The target is a type II toxin-antitoxin system VapC family toxin from Nevskiaceae.

Target sequence: MAVAVVDCSAFIACTLPDERPPPALPQALARVDFVVPALWPTEVANALWVALRKGRADDITLEVARRSLRSRTIEIEPSSIDRSLGDTLALAQRHQLTVYDASYLELALRRRIPLATLDEALAAAAAKVGVARL

Starting antibody Fv, numbered sequentially along each chain: VH: QVQLQQSAAELARPGASVKMSCKASGYTFTNYTMHWVKQRPGQGLEWIGYIWAGFDLTEYNQNFKDKTTLTADKSSSTAYMQLNSLTSEDSAVYYCARLDDDNNLVYWGQGTLVTVSA VL: DIVLTQSPASLAVSLGQRATISCRASESLLILSKYRLNWFQQTPGQPPKLLIYGVSNLQSGVPARFSGSGSGTDFSLNIHPMEEDDTAMYFCQQTSFRPYTFGGGTKLEIK

Structure prediction before any mutation:
Amino acid sequence: MAVAVVDCSAFIACTLPDERPPPALPQALARVDFVVPALWPTEVANALWVALRKGRADDITLEVARRSLRSRTIEIEPSSIDRSLGDTLALAQRHQLTVYDASYLELALRRRIPLATLDEALAAAAAKVGVARL
Amino acid sequence: QVQLQQSAAELARPGASVKMSCKASGYTFTNYTMHWVKQRPGQGLEWIGYIWAGFDLTEYNQNFKDKTTLTADKSSSTAYMQLNSLTSEDSAVYYCARLDDDNNLVYWGQGTLVTVSA
Amino acid sequence: DIVLTQSPASLAVSLGQRATISCRASESLLILSKYRLNWFQQTPGQPPKLLIYGVSNLQSGVPARFSGSGSGTDFSLNIHPMEEDDTAMYFCQQTSFRPYTFGGGTKLEIK
């Protein structure tokens, strides 16, 4: 199975019923296992909770999300102070990203795998450093 | 053994299009990007872009975005490059090349010569 | 786009002597604590052949008389001792940032 870095925005856009992701994105995500930074599970949980509170999702949506996550391998990359204050921070500074977004970029660049994101600033930075956008 | 076999030289008129091929063997075609590089006589090397057939992804150097189209056929392990609206500036040797596992262009085809003449 | 400026454009070196080719980038090539600056050799009628990758790493099968150095924006390829088979065009390349770019080339000859 091919692997890709999938950020929270891309996953949520393919999960929430009121989202309209690019037509190819749900198919692309179905064909990959995920590699994600350590913060990713918390980001996803928070995004789903916010959607529930705002009425954008219900228990059926949450069950679909949990089933989707169980159906694939998700590799969670451990955090590292040296990496965070080194290469990740350097990418954030050079490309004017949040450190959270730069962690997705650093991971995709280091692992030499594509990045799925709906954040255009992150996608532009990925293009500049040679990370393919899924 | 990684091998990239390119199609034969092309002779074309201005305004026409040509499509060349790069047949890959010795590895899993869909697992690697296929890059294309232009070389005009007396003008070094220019990176055109790549196709990653496994993800259906293409990316182009902006200088070539309106000039070139990169495609691939997974069943035949063949990458293609089409050049449109040919001019004398397009007369060059075109190489396909694959990255090694360290992300360096190590495996090269033999090149396809394109000659555009009136 | 990152411009790579090679110098000299042409160089003639006696057998056994040292040839030095420089490559200057228009901005730093640092990415993930590395510089992705490569050197290629090309003889007439042949595709480019990778010699050095990541500034100073010798590609498999390349003689130890080839070496590379540099950091930031300034890089060099060194050939010592110069041999007849080293007559070729030499190109630097960066792959730190897109678009990937090449230097203009240096023609190296015996004499």

Nothing here was measured experimentally; all structures and binding effects are computational predictions.

## Mutant 1: light R98

With light R98→H installed, the binder was predicted to be far superior. In CDR-L3, both residues formed a backbone-to-backbone hydrogen bond with target K128 and lay against G130, while light S28 gained a backbone hydrogen bond to target R94. The unchanged local contacts explain little, but shedding a positive charge beside K128 may have helped. This became the current lead.

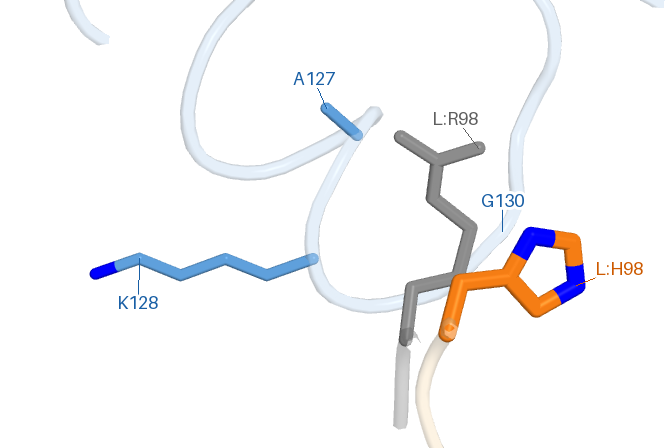
Light R98→H near target A127, K128 and G130, with the old side chain gray, the new one orange and target residues blue. Only one of the repeated predictions is pictured each time, with dashes for its possible hydrogen bonds; the discussion ignores those that don't recur across predictions.

## Mutant 2: heavy Y50

With heavy Y50→E, predicted binding held about steady. The CDR-H2 tyrosine had only grazed target A132, and glutamate found no lasting partner. The heavy D56 salt bridge to target R31 and a light L30 backbone hydrogen bond to target R94 also disappeared, suggesting that neither was indispensable. The substitution was not kept.

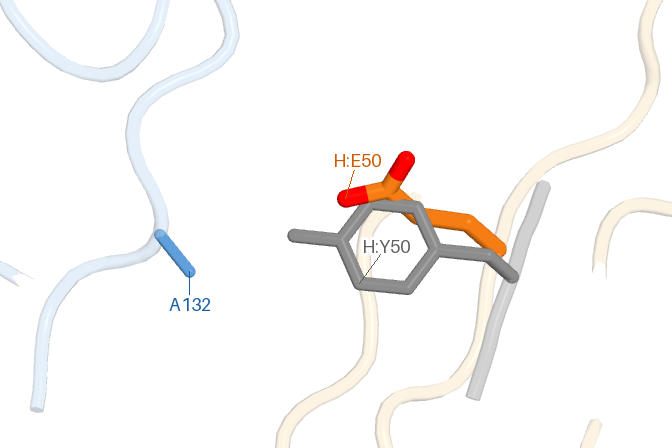
Heavy Y50→E beside target A132.

## Mutant 3: light L32 and F97

Two changes were made, light L32→N and light F97→S, and the predicted outcome was a steep decline. The CDR-L1 leucine had nestled among target D87, L91, L109 and R110, and the CDR-L3 phenylalanine had rested against target R94, K128 and V129. The mutant could not be placed reliably on the target. Small polar side chains probably covered these partly greasy surfaces poorly, though the two effects could not be separated. Both were discarded.

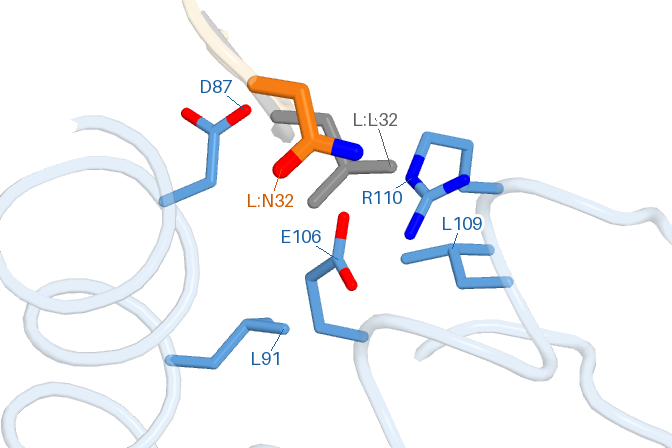
Light L32→N, laid onto the earlier design's pose, with target D87, L91, E106, L109 and R110.

## Mutant 4: heavy F55 and N103

With heavy F55→Y and heavy N103→G installed, the binder was predicted to be superior. The CDR-H2 phenylalanine had sat against target A2, V32, P114 and L134. Tyrosine kept all but L134 and added a hydrogen bond to the backbone of target V3. In CDR-H3, glycine only brushed target R112, where asparagine had made firmer contact, and the light L30 bond to target R94 was lost.

An aromatic ring with a polar tip plausibly suited this hydrophobic patch bordered by accessible backbone, but glycine may also have contributed. Both entered the current lead.

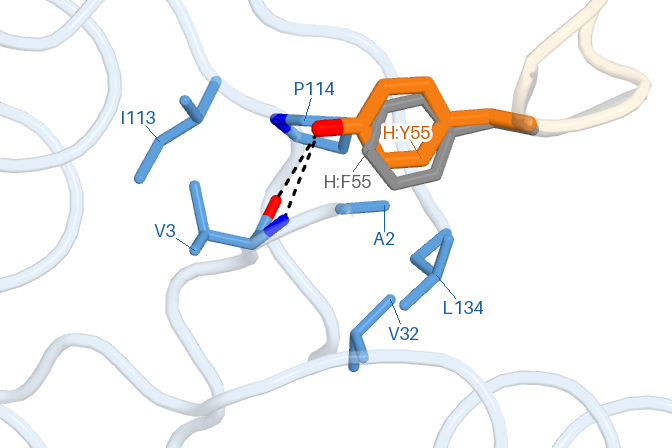
Heavy F55→Y among target A2, V3, V32, I113, P114 and L134.

## Mutant 5: heavy D56 and light H98

With heavy D56→G and light H98→R, predicted binding weakened. Glycine gave up the CDR-H2 salt bridge to target R31. Arginine preserved the contacts with target K128 and G130 and even added a hydrogen bond to the G130 backbone. Given mutant 1, restoring arginine was a likely cause, although losing aspartate may have mattered too. Neither was retained.

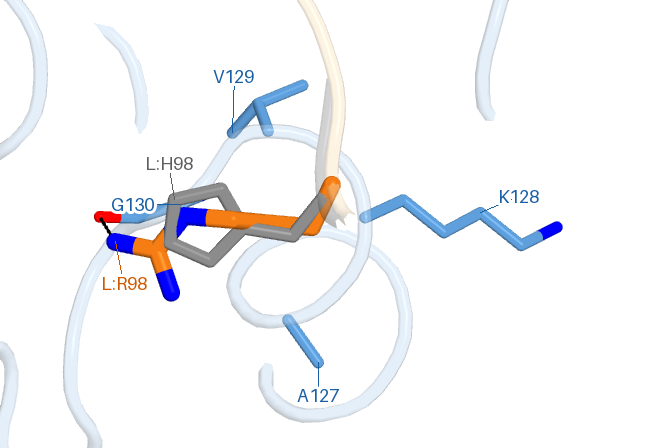
Light H98→R near target A127, K128, V129 and G130.

## Mutant 6: heavy E59 and light H98

The binder received heavy E59→V and light H98→M, and the predicted outcome was essentially no change. In CDR-H2, valine just reached target A132, whereas glutamate had lacked a stable contact. Methionine matched histidine's contacts with target K128 and G130, and heavy Y55 picked up target L134. Unless the substitutions offset each other, light 98 seemed to prefer a largely uncharged side chain without needing histidine itself. The current lead stayed.

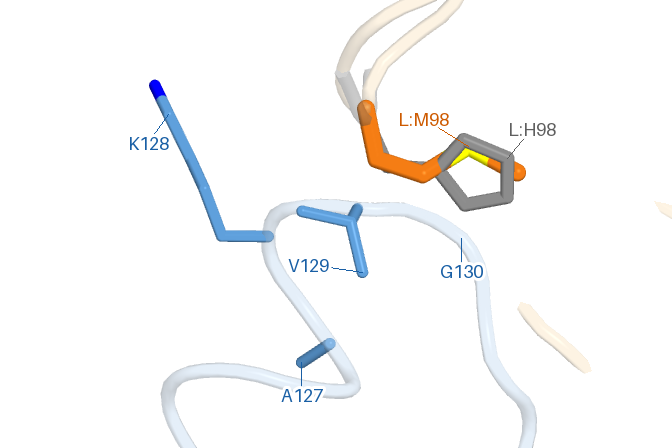
Light H98→M near target A127, K128, V129 and G130.

## Mutant 7: light S33

With light S33→R installed, the binder was predicted to be inferior. This CDR-L1 serine had hydrogen-bonded to target D87 through both backbone and side chain. Arginine traded those bonds for a salt bridge and close contact with D87. A flexible charge pair apparently could not replace the compact geometry, so serine remained.

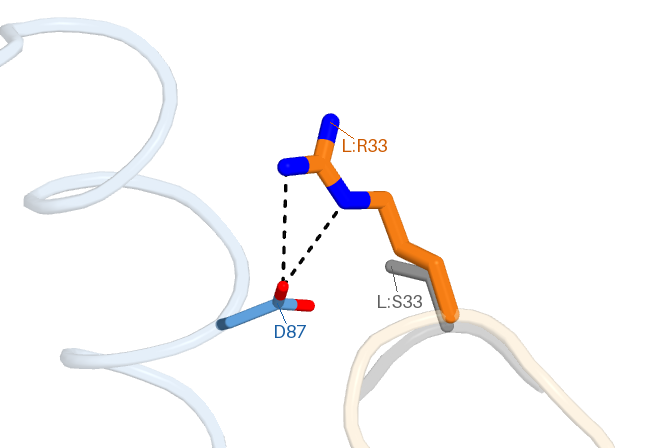
Light S33→R beside target D87.

## Mutant 8: heavy W52 and D101

With heavy W52→T and heavy D101→W, predicted binding weakened sharply. The CDR-H2 tryptophan had leaned on target P114, while the CDR-H3 aspartate had only skimmed target R112. No dependable bound arrangement emerged. Removing a favorable ring-to-proline contact or crowding CDR-H3 could each have been responsible, and both substitutions were dropped.

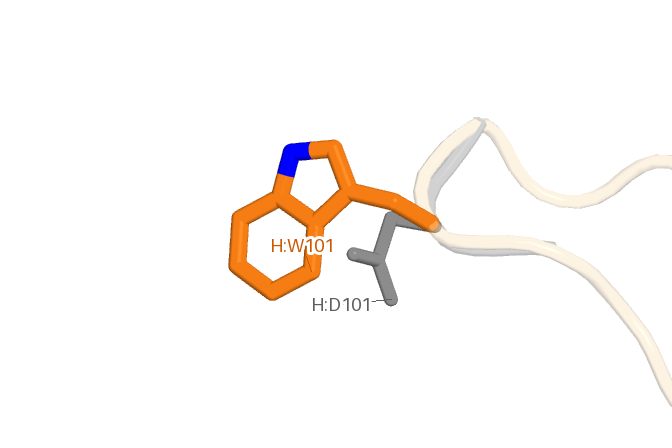
Heavy D101→W, laid onto the earlier design's pose, with no target residue close enough to draw.

## Mutant 9: light V55 and F97

The substitutions were light V55→A and light F97→Y, and the predicted outcome was an improvement. Neither valine nor alanine engaged the target consistently from CDR-L2. Tyrosine retained phenylalanine's contacts with target R94, K128 and V129 and added a hydrogen bond to R94. Keeping the ring while supplying a polar partner was the more visible explanation, though an indirect effect of alanine remained possible. Both joined the current lead.

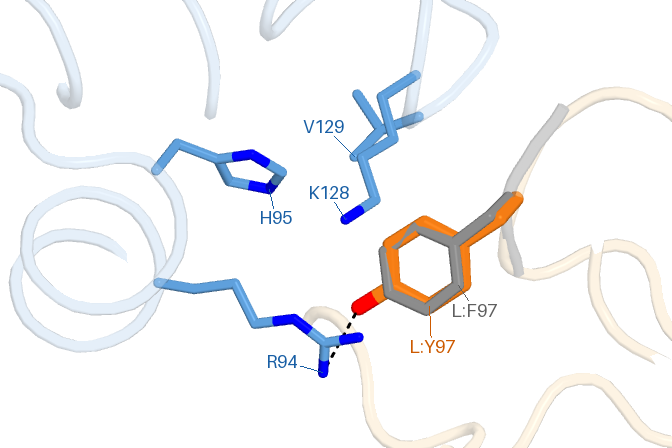
Light F97→Y with target R94, H95, K128 and V129.

## Mutant 10: heavy Y55 and light S28

With heavy Y55→N and light S28→F installed, the binder was predicted to be far inferior. Tyrosine had covered target A2, V3, V32 and P114 and bonded to the V3 backbone, whereas the CDR-L1 serine had made only slight contact with target R94. The mutant's position on the target was too uncertain to assign contacts. Losing the ring was a plausible cause, but extra bulk at light 28 could also have hurt. Neither was kept.

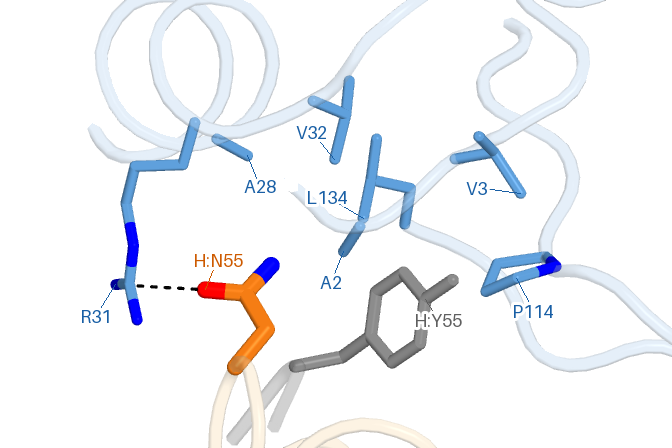
Heavy Y55→N with target A2, V3, A28, R31, V32, P114 and L134.

## Mutant 11: heavy L99 and light Y100

With heavy L99→I and light Y100→Q, predicted binding improved. These CDR-H3 and CDR-L3 positions made no persistent target contact before or after, although heavy Y55 gained contact with target L134. Direct contacts therefore did not explain the result; a shift in how the loops were supported might have. Both were carried into the current lead.

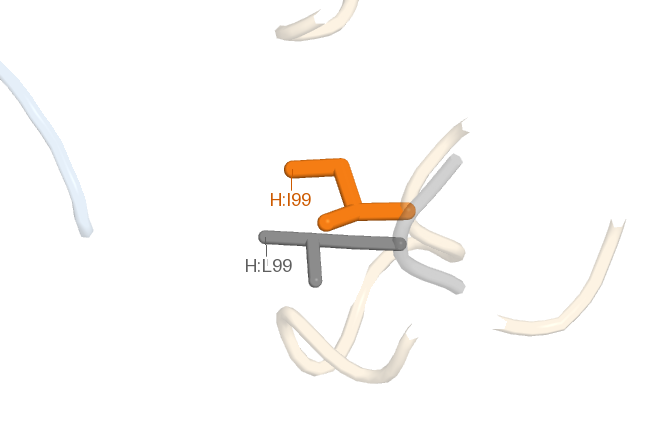
Heavy L99→I, with no target residue close enough to draw.

## Mutant 12: heavy L57

One change was made, heavy L57→F, and the predicted outcome was about the same binding. The CDR-H2 leucine had touched target P114 and L134, while phenylalanine lay against A132 and R133 instead. Heavy Y55 also lost its packing against target V3 and V32. The larger residue seemed to exchange contacts without a net benefit, and leucine stayed.

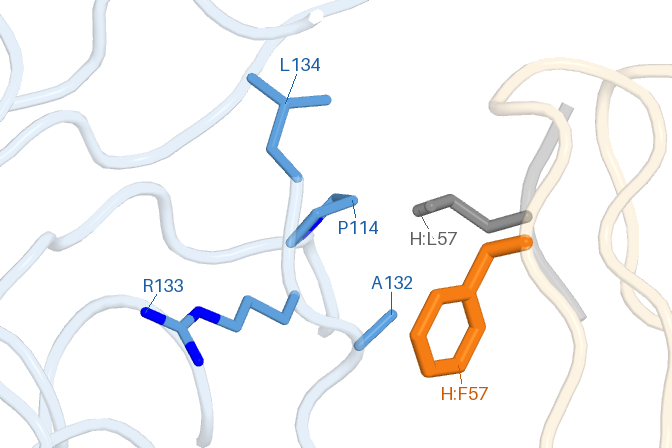
Heavy L57→F near target P114, A132, R133 and L134.

## Mutant 13: heavy Y55 and L57

With heavy Y55→N and heavy L57→F installed, the binder was predicted to be much inferior. Phenylalanine again moved to target A132 and R133. Asparagine hydrogen-bonded to the R133 backbone but abandoned all of tyrosine's contacts with target A2, V3, V32, P114 and L134. Since heavy L57→F alone had been roughly neutral, this pointed to asparagine, whose new bond presumably could not repay the lost hydrophobic coverage. The pair was rejected.

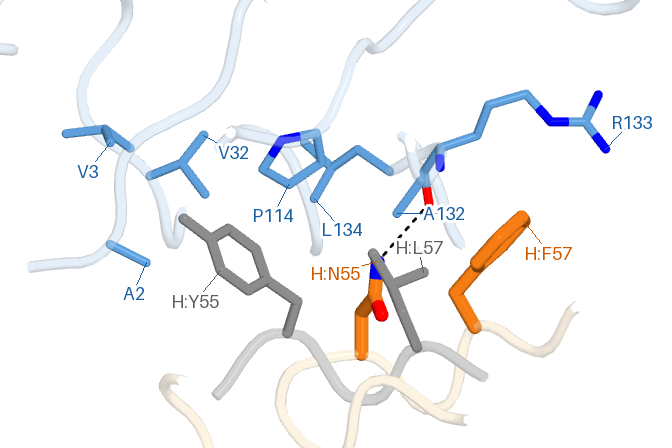
Heavy Y55→N and L57→F with target A2, V3, V32, P114, A132, R133 and L134.

## Mutant 14: heavy E59 and D101

With heavy E59→Y and heavy D101→G, predicted binding weakened. Tyrosine settled against target A127, where glutamate had only brushed A127 and G130. Glycine, like aspartate, hardly met target R112. These contacts did not account for the decline, though removing two negative charges near an arginine-rich surface or loosening CDR-H3 might have. Neither was adopted.

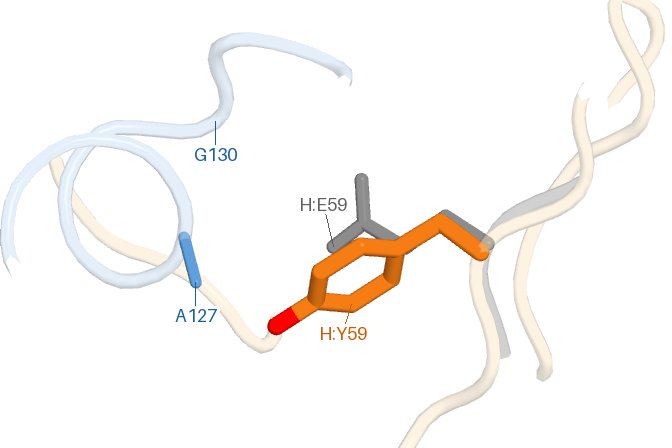
Heavy E59→Y near target A127 and G130.

## Mutant 15: heavy Y55

A single change was made, heavy Y55→I, and the predicted outcome was a large decline. Isoleucine kept only target P114, losing A2, V3, V32, L134 and the hydrogen bond to the V3 backbone. Hydrophobicity alone was apparently insufficient: like asparagine, isoleucine lacked the reach and flat face of an aromatic ring. Tyrosine was retained.

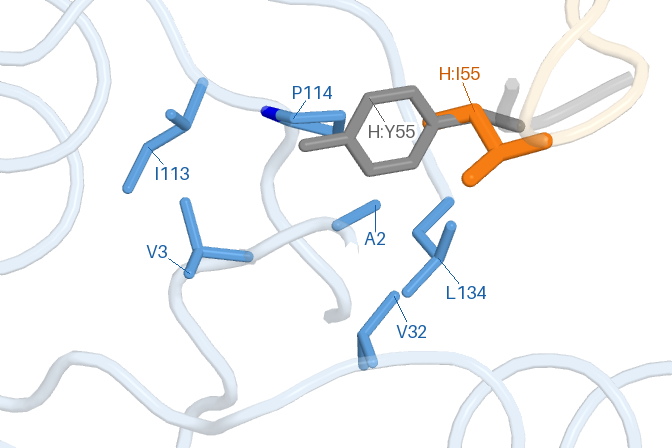
Heavy Y55→I among target A2, V3, V32, I113, P114 and L134.

## The final design and what the target wants

The best design overall was mutant 11, predicted to bind far better than the start, with a confidently modelled interface. It carried heavy F55→Y, L99→I and N103→G, plus light V55→A, F97→Y, R98→H and Y100→Q.

Final sequence: VH: QVQLQQSAAELARPGASVKMSCKASGYTFTNYTMHWVKQRPGQGLEWIGYIWAGYDLTEYNQNFKDKTTLTADKSSSTAYMQLNSLTSEDSAVYYCARIDDDGNLVYWGQGTLVTVSA VL: DIVLTQSPASLAVSLGQRATISCRASESLLILSKYRLNWFQQTPGQPPKLLIYGASNLQSGVPARFSGSGSGTDFSLNIHPMEEDDTAMYFCQQTSYHPQTFGGGTKLEIK

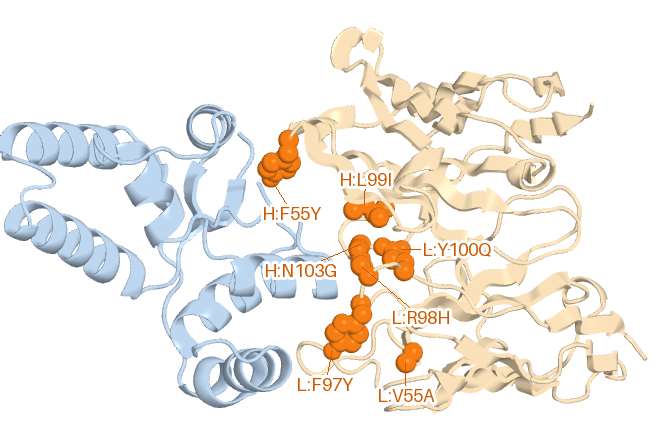
The final complex, with the target pale blue, the binder pale orange and side chains that differ from the start as orange spheres.

On the heavy chain, the predictions favored an aromatic residue at 55, with tyrosine spanning target A2, V3, V32, P114 and L134 and bonding to the V3 backbone. Heavy W52 and L57 flanked it against target P114, with phenylalanine tolerated at 57. Heavy D56 paired with target R31, although that bridge seemed less essential.

On the light chain, they favored hydrophobic I31 and L32 against target L109, a small hydrogen-bonding S33 at target D87, and Y97 across target R94 and V129, with light E27 also pairing with R94. Light 98 did best with a largely uncharged side chain while its backbone bonded to target K128.

The predictions argued against isoleucine or asparagine at heavy 55 and against arginine at light 33 or 98, even when it added a polar contact. On evidence from paired substitutions only, they also discouraged small polar replacements for heavy W52, light L32 or the ring at light 97.